Substitutions in an antibody Fv directed at LldR

The target is the DNA-binding transcriptional repressor LldR from Hyphomicrobiales: MLIEGEMAYLAAERWAPDDMARLETALANMSREEDELGTVDEDLAFRAAIVAASHNKMGIAVYASKMPSIRIGMNMQRGVYKLLPKSRKPQGLKEHRAILDLIRDRKAAEVRDAIYNHISYFHSDLRRYG

Our starting Fv, numbered sequentially along each chain, is: VH: EVQLVQSGRGLVRPGGSLRLSCAASGFSFSYSNMSWVRQGPGMGLEWVSTIWAGTGKTYYVDSVKGRFTISRDNSKDTLFLHMTSLRAEDTAVYYCAKESNSVDFAGTFVSWGQGTLVTVSS VL: DIVMTQSPSTLSASVGDRVTITCRASQSISDNLAWYQQKPGKAPKLLMYKASTLQTGVPSRFSGSGSGTEFTLTISSLQTDDFATYYCQKQGKRTRTFGPGTKVEIK

In silico complex, binder last:
């Protein structure tokens, strides 16, 4: 999604210590001991933390208006992943960690590209199984 | 500097109730997972409860489920533990603790309060 | 629930001794293990996380190893400041579990 990519770009440029604390804690809360399902709330908290770290009021407002649709899509996505063999399930935590590291290192163009590739990979995989 | 300043000691009869508080400063309290850890007289450490930042999800050790409630007030940077149906075995020093924000440190206690002695006796 | 055990429960040692403390988990916890030091009347202090990574400010005489179910904390040359009780702790995002502790006493 282009808005998330642009918000991550700005987050990399603009994050302050409170934003980084929020991002890191949201990522830590996504790492699960066992159950990959039921992490929608934690995944959304991570994405919301990126958008907040952009400090772009219009982008924050637009993202908030889309949150119900994003949640529905994520719940459907996780339902499909439950049916996949273990070897074909996505490595979402690893990918989110890479995004956080790029934001921390202020690599704005790179994190925008990483989010684009993350979204594109998911759409390609979903078409194959959907 | 991270500081966690806890409420003073409590003396309570069995079956009673008590609310502990922990005032935080020097860090982003709203975005930190916070925990309570207790230590009975001459005993080891026992994790009691955790409240997550963001979603506010809460977790408890089995022995306190249904009796203890962890909560936070982010507007006052304060952590609480509301204890009910107290028993003699709940007698302990109760520490509030800040968890690390880092994924690599997940579930570690990087800063601790001074401790609050809770005594449950007749 | 994962049970954590430690051995020995008490250890007597002299300054300069090499000290090794063992922590065992009832199930594999990968490298998700932390170590704490606690002196009487004081709050615990984080020493190590992820089995082997030193917390900032901890002296290099402390080291850790292990993964899966068995972990060790080693003090290469015991100092007077190191007489304390040591706890291992399973790192987790939902629950945390401490070992029962190992007391290191002056001989």
């Amino acid at each position: 999604m282009l808005i998330e990519g642009e918000m991550a770009y700005l987050a990399a440029e603009r994050w302050a210590p409170d934003d980084m604390a929020r991002l890191e804690t949201a990522l830590a809360n996504m790492s699960r001991e066992e159950d990959e399902l039921g992490t929608v709330d934690e995944d959304l908290a991570f994405r919301a933390a990126i958008v907040a770290a952009s400090h772009n009021k219009m982008g924050i407002a637009v993202y908030a208006s889309k949150m119900p649709s994003i949640r529905i899509g994520m719940n459907m996505q996780r339902g499909v992943y439950k049916l996949l063999p273990k070897s074909r399930k996505p490595q979402g935590l690893k990918e989110h960690r890479a995004i956080l590291d790029l934001i921390r290192d202020r690599k704005a163009a790179e994190v925008r590209d990483a989010i684009y590739n993350h979204i594109s990979y998911f759409h390609s995989d979903l078409r194959r199984y959907g | 500097e991270v500081q966690l300043v806890q409420s003073g000691r409590g003396l309570v009869r069995p079956g009673g109730s008590l609310r502990l508080s922990c005032a935080a400063s020097g860090f982003s309290f709203s975005y930190s997972n916070m925990s309570w850890v207790r230590q009975g007289p001459g005993m080891g450490l026992e994790w009691v409860s955790t409240i997550w930042a963001g979603t506010g999800k809460t977790y408890y050790v089995d022995s306190v489920k249904g009796r203890f409630t962890i909560s936070r007030d982010n507007s006052k940077d304060t952590l609480f533990l509301h204890m009910t149906s107290l028993r003699a075995e709940d007698t302990a020093v109760y520490y509030c603790a800040k968890e690390s924000n880092s994924v690599d440190f997940a579930g570690t206690f990087v800063s601790w309060g001074q401790g609050t002695l809770v005594t449950v006796s007749s | 629930d994962i049970v954590m055990t430690q051995s020995p429960s008490t250890l007597s040692a002299s300054v300069g001794d090499r000290v090794t403390i063992t922590c065992r988990a009832s199930q594999s916890i990968s490298d998700n293990l932390a170590w704490y030091q606690q002196k009487p009347g004081k709050a615990p202090k984080l020493l190590m996380y992820k089995a082997s990574t030193l917390q900032t400010g901890v002296p290099s005489r402390f080291s850790g190893s292990g993964s899966g179910t068995e972990f060790t904390l080693t003090i290469s040359s015991l100092q007077t400041d190191d007489f304390a009780t040591y706890y291992c702790q399973k790192q987790g995002k939902r629950t945390r579990t401490f070992g029962p502790g190992t007391k290191v006493e002056i001989k």

Every structure and binding outcome here is a computational prediction, and none comes from an assay.

1. We begin with heavy-chain S28Y+Y31V+T55I. In CDR-H1, Ser28 hydrogen-bonds to target Asp18, while Tyr31 lies against target Asp18, Ala21 and Arg22 and makes a backbone hydrogen bond to Thr25. In CDR-H2, Thr55 touches target Asp41. On a quick pass, this candidate seems to hurt predicted binding badly. It has no reliable pose, so we can only suspect that valine fails to replace the tyrosine's broad surface. The starting Fv remains our working design.

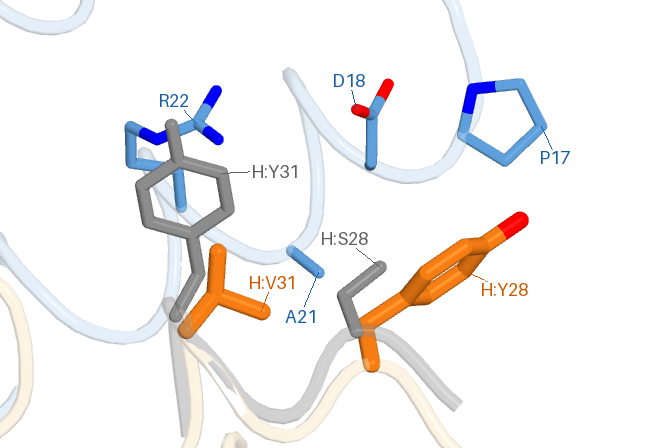
Heavy-chain Y31V and S28Y are shown with target Pro17, Asp18, Ala21 and Arg22, with old side chains gray, new ones orange and target residues blue. The close-ups each come from a single predicted structure, whose polar contacts are dashed; the discussion ignores those that don't recur across predictions.

2. Next comes heavy-chain N33I+K57F+N101S. Asn33 hydrogen-bonds to target Asn29, Lys57 forms a salt bridge with target Glu42, and Asn101 in CDR-H3 hydrogen-bonds to target Thr25. Where these substitutions are made, predicted affinity falls steeply, and we discard them. No dependable pose emerges. Lost polar pairings are a plausible cause, though we cannot single one out.

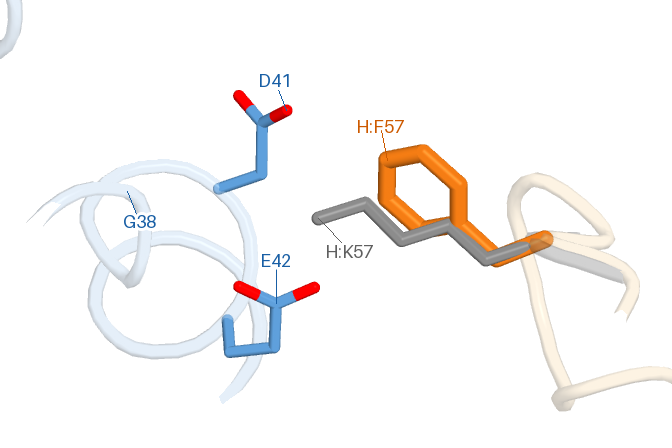
Heavy-chain K57F, laid onto the earlier design's pose, is shown with target Gly38, Asp41 and Glu42.

3. Now take heavy-chain F105Y with light-chain D31N+N32Y+Q91Y. Gln91 grazes target Glu33, and the others have no lasting target contact. Predicted affinity for this candidate goes up, so it becomes the working design. None of the new residues holds the target, but heavy-chain Trp52 now reaches target Glu33, and heavy-chain Thr55 touches and hydrogen-bonds to target Glu42. The benefit may be indirect, through how the loops sit.

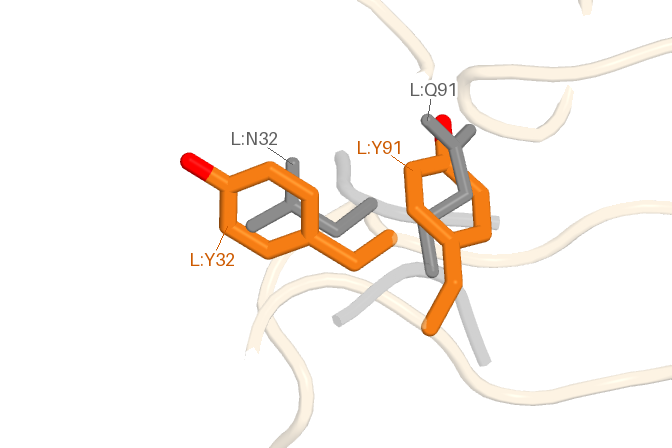
Light-chain N32Y and Q91Y are shown, with no target residue close enough to draw.

4. Light-chain S30G+Y91Q+R96L includes a return to glutamine at 91. Ser30 and Tyr91 make no regular target contact, while Arg96 in CDR-L3 sits near target Arg32, another positive charge. The set renders the binder more potent in the prediction, and we carry it forward. Leu96 just brushes target Arg32, against which light-chain Lys93 now packs. Heavy-chain Asn101 gains contact with target Ala21, though light-chain Arg94 loses its packing against target Glu34. Relief of charge repulsion is a likely explanation, but R96L is not tested alone.

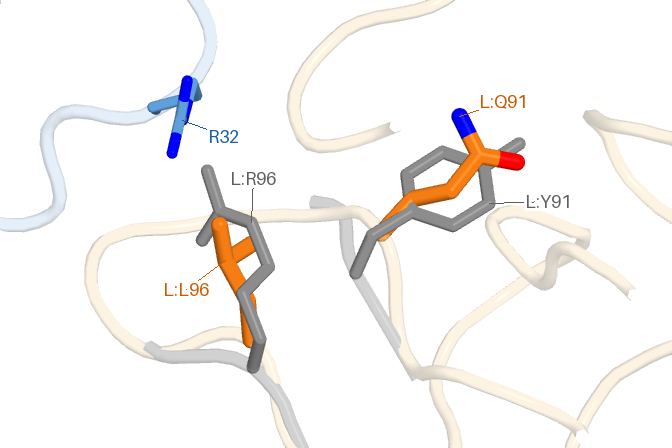
Light-chain R96L and Y91Q are shown with target Arg32.

5. Heavy-chain W52R replaces a CDR-H2 ring that rests against target Asn29, Arg32, Glu33 and Glu42. It probably makes little difference to computed binding, so we keep Trp52. The arginine forms salt bridges with target Glu33 and Glu42, but heavy-chain Lys57 loses its bridges to those same residues, and the new charge lies near target Arg32. Gains and losses appear to cancel.

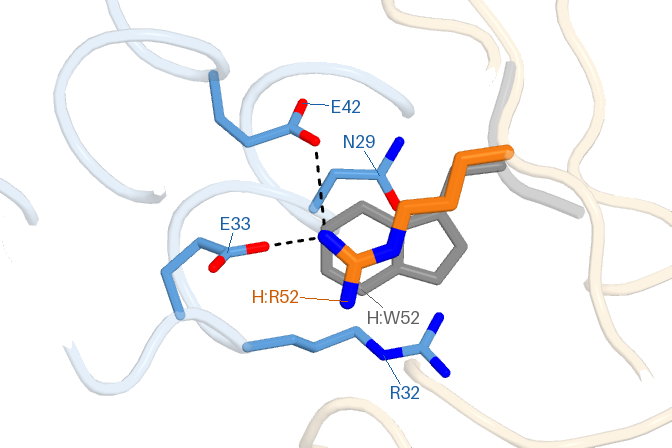
Heavy-chain W52R is shown with target Asn29, Arg32, Glu33 and Glu42.

6. Heavy-chain S28R changes the serine that hydrogen-bonds to target Asp18. At first look, it seems neutral for predicted binding, and Ser28 stays. Arg28 makes a salt bridge with that aspartate, and heavy-chain Tyr31 gains contact with it too. Perhaps the bridge only repays the cost of desolvating and ordering a long side chain.

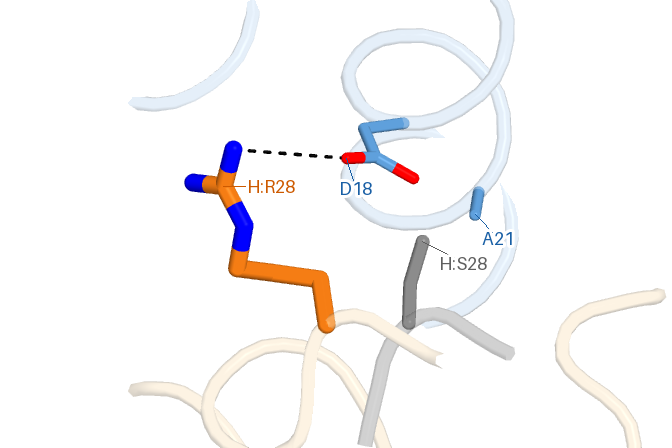
Heavy-chain S28R is shown with target Asp18 and Ala21.

7. Consider heavy-chain Y31L+D104F with light-chain R94Q+L96M. Tyr31 covers target Ala21 and Arg22, Asp104 pairs with target Arg97, Arg94 pairs with target Glu33, and Leu96 grazes target Arg32. With these substitutions, modelled affinity drops sharply, and we set them aside. The pose is uncertain, but removing two salt bridges and an aromatic ring together could explain the loss.

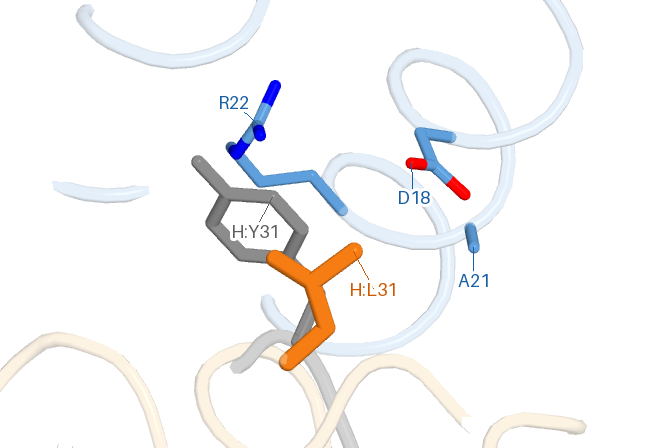
Heavy-chain Y31L is shown with target Asp18, Ala21 and Arg22.

8. Light-chain T95I alters a CDR-L3 residue with no persistent target contact. Predicted affinity goes up, and Ile95 joins the working design. It makes no stable contact either, but neighbouring Arg94 gains packing and a backbone hydrogen bond with target Glu34, and heavy-chain Tyr59 hydrogen-bonds to target Glu33. The isoleucine may settle its loop in a shape that suits this acidic stretch.

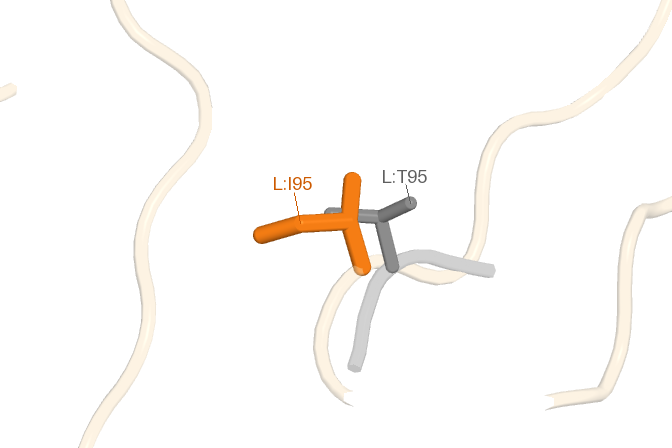
Light-chain T95I is shown, with no target residue near enough to draw.

9. Now we combine heavy-chain E99W+A106N with light-chain K93W. All three original residues meet target Arg32: Glu99 through a salt bridge, Ala106 through packing, and Lys93 through packing and a backbone hydrogen bond. The combination is predicted to render the binder far less potent, so we leave it. No trustworthy pose results. Larger side chains may crowd that arginine while depriving it of its countercharge.

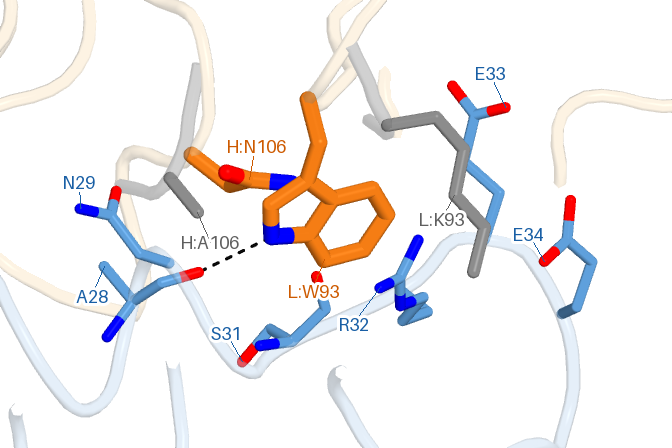
Light-chain K93W and heavy-chain A106N are shown with target Ala28, Asn29, Ser31, Arg32, Glu33 and Glu34.

10. This candidate carries heavy-chain Y31T+K57F+N101D and light-chain R94A. Tyr31 and Asn101 hold the target helix around Ala21 and Thr25. Lys57 forms salt bridges with target Glu33, Asp41 and Glu42, and Arg94 with target Glu33 and Asp35. The set probably impairs binding severely, by the prediction, and is dropped. Its placement is unresolved, but removing positive charges and adding a negative one seems ill suited to so acidic a surface.

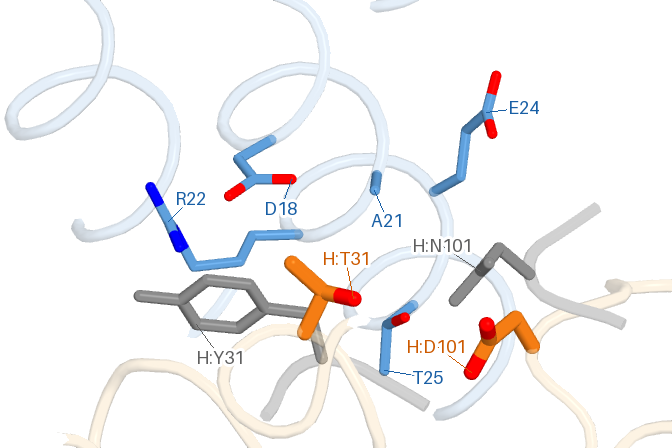
Heavy-chain Y31T and N101D are shown with target Asp18, Ala21, Arg22, Glu24 and Thr25.

11. We turn to heavy-chain A53L+T55M+A106N. Ala53 skims target Thr25 and Asn29, Thr55 hydrogen-bonds to target Glu42, and Ala106 lies against target Arg32. On a quick pass, predicted binding suffers greatly, so the working design stands. Leu53 reaches target Arg22 and Thr25, but Met55 has no steady partner, and Asn106 trades target Arg32 for Ala28 and Ser31. Light-chain Arg94 also loses its bonds to target Glu34 and Asp35. The added bulk may shift the binder away from established contacts.

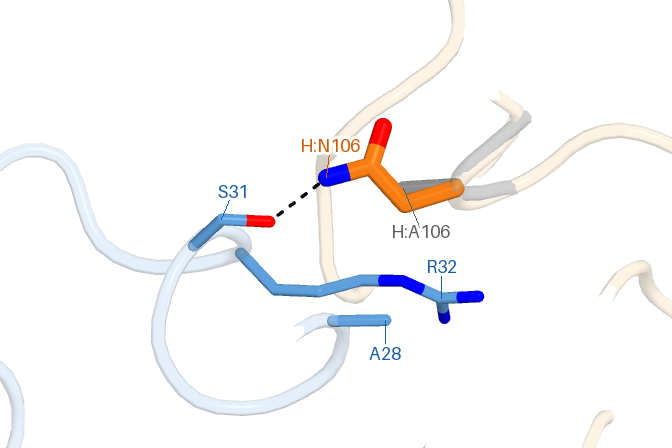
Heavy-chain A106N is shown with target Ala28, Ser31 and Arg32.

12. Next is heavy-chain W52Y+N101W+S102H. Trp52 spans target Asn29, Arg32, Glu33 and Glu42, Asn101 bonds to target Thr25, and Ser102 brushes target Glu24 and Ala28. Where these changes are made, computed affinity declines, and we pass them over. Tyr52 hydrogen-bonds to target Glu33, and Trp101 and His102 touch target Glu24. However, position 101 keeps only its backbone bond to target Thr25, and light-chain Arg94 again loses its bonds to target Glu34 and Asp35. The new contacts apparently fail to compensate.

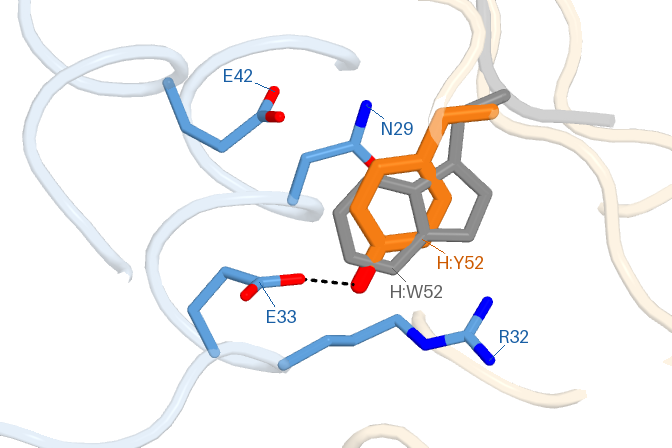
Heavy-chain W52Y is shown with target Asn29, Arg32, Glu33 and Glu42.

13. Take heavy-chain Y31F+T55N+D104G. Tyr31 rests on target Asp18, Ala21 and Arg22, Thr55 bonds to target Glu42, and Asp104 by now only grazes target Arg97. Predicted affinity goes far down, and we keep none of them. Without a reliable pose, contacts cannot tell us whether the missing hydroxyls or a more flexible CDR-H3 are responsible.

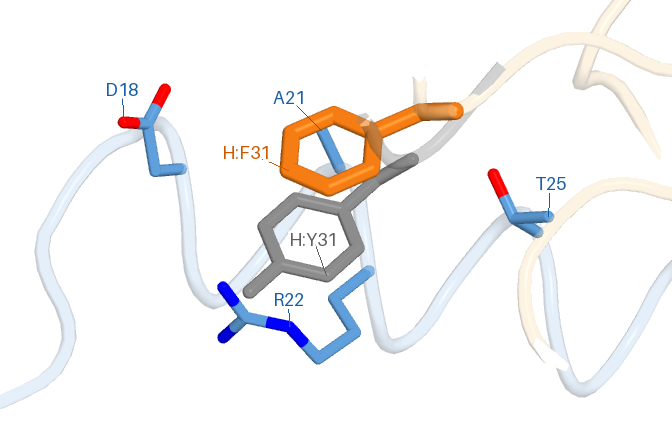
Heavy-chain Y31F is shown with target Asp18, Ala21, Arg22 and Thr25.

14. Heavy-chain Y105A removes a CDR-H3 ring that has no sustained target contact. It renders the binder neither more nor less potent as modelled, and Tyr105 stays. Ala105 likewise has no steady partner. Heavy-chain Val103 gains contacts with target Glu24, while heavy-chain Tyr31 and Ala106 lose theirs with target Ala21 and Arg32, respectively. The ring appears dispensable.

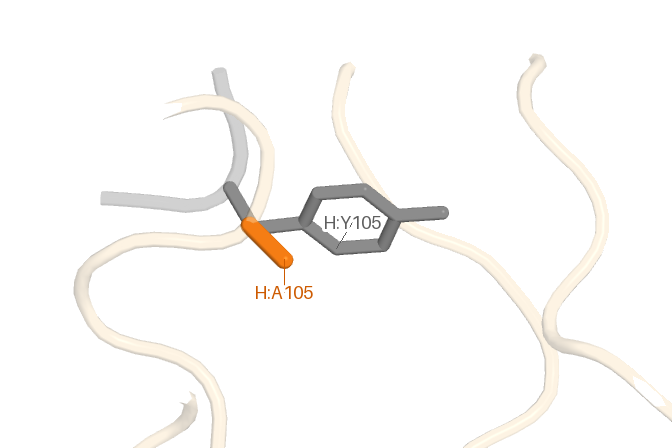
Heavy-chain Y105A is shown, with no target residue close enough to include.

15. Heavy-chain E99Q swaps the acid paired with target Arg32 for an amide of similar size. According to the prediction, this probably impairs binding greatly, so we retain Glu99. Gln99 still hydrogen-bonds to the arginine, but the salt bridge is gone. So are the hydrogen bonds from heavy-chain Lys57 and Tyr59 to target Gly38 and Glu33, and from light-chain Arg94 to target Glu34. This lone substitution suggests that the charge itself anchors the surrounding interface.

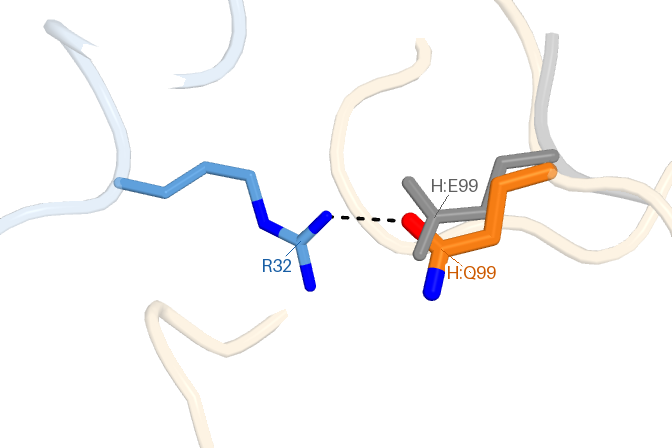
Heavy-chain E99Q is shown with target Arg32.

16. Here we pair heavy-chain S28A+N33S+S102R with light-chain R94I. Ser28 and Asn33 hydrogen-bond to target Asp18 and Asn29, Ser102 skims target Glu24, and Arg94 grips target Glu33, Glu34 and Asp35. At first look, the set seems to hurt predicted binding badly, and we discard it. Arg102 gains a salt bridge with target Glu24, but the hydrogen bonds from heavy-chain positions 28 and 33 vanish, and Ile94 merely brushes target Arg32. The new bridge probably cannot offset so many lost polar contacts.

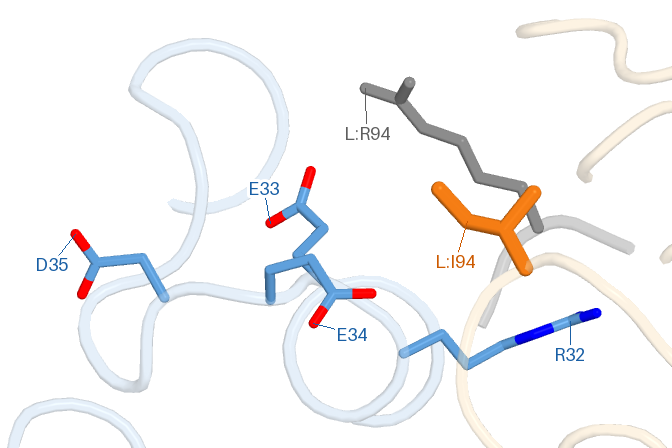
Light-chain R94I is shown with target Arg32, Glu33, Glu34 and Asp35.

The best design overall is candidate 8, carrying heavy-chain F105Y and light-chain S30G+D31N+N32Y+T95I+R96L. Its interface is confidently modelled, and it is predicted to bind far better than the start: VH: EVQLVQSGRGLVRPGGSLRLSCAASGFSFSYSNMSWVRQGPGMGLEWVSTIWAGTGKTYYVDSVKGRFTISRDNSKDTLFLHMTSLRAEDTAVYYCAKESNSVDYAGTFVSWGQGTLVTVSS VL: DIVMTQSPSTLSASVGDRVTITCRASQSIGNYLAWYQQKPGKAPKLLMYKASTLQTGVPSRFSGSGSGTEFTLTISSLQTDDFATYYCQKQGKRILTFGPGTKVEIK

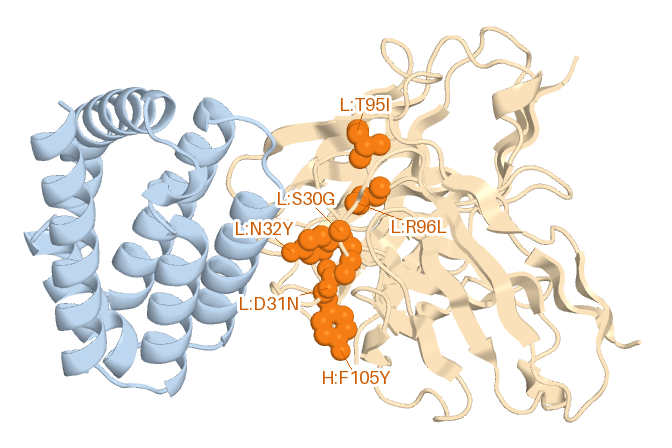
The whole final complex is shown with the target pale blue, the binder pale orange and side chains that differ from the start as orange spheres.

So what does LldR want from a binder? The predictions most clearly favor a negative charge at heavy-chain 99, facing target Arg32. Around that arginine they also appear to favor small heavy-chain Ala106, packing from light-chain Lys93 and an uncharged light-chain 96. The target's acidic Glu33, Glu34, Asp35, Asp41 and Glu42 suit positive heavy-chain Lys57 and light-chain Arg94, supported by hydroxyls on heavy-chain Thr55 and Tyr59. At heavy-chain 52, tryptophan and arginine serve about equally. Along the target helix, the favored design keeps heavy-chain Tyr31 and Val103 for packing and Asn33 and Asn101 for hydrogen bonds, though none is tested alone.

The predicted gains come from changes beside these main contacts, with light-chain Ile95 the one isolated example, while extra salt bridges bring no clear benefit. The predictions argue against neutralizing heavy-chain Glu99, crowding target Arg32, or trading established polar partners for hydrophobic bulk.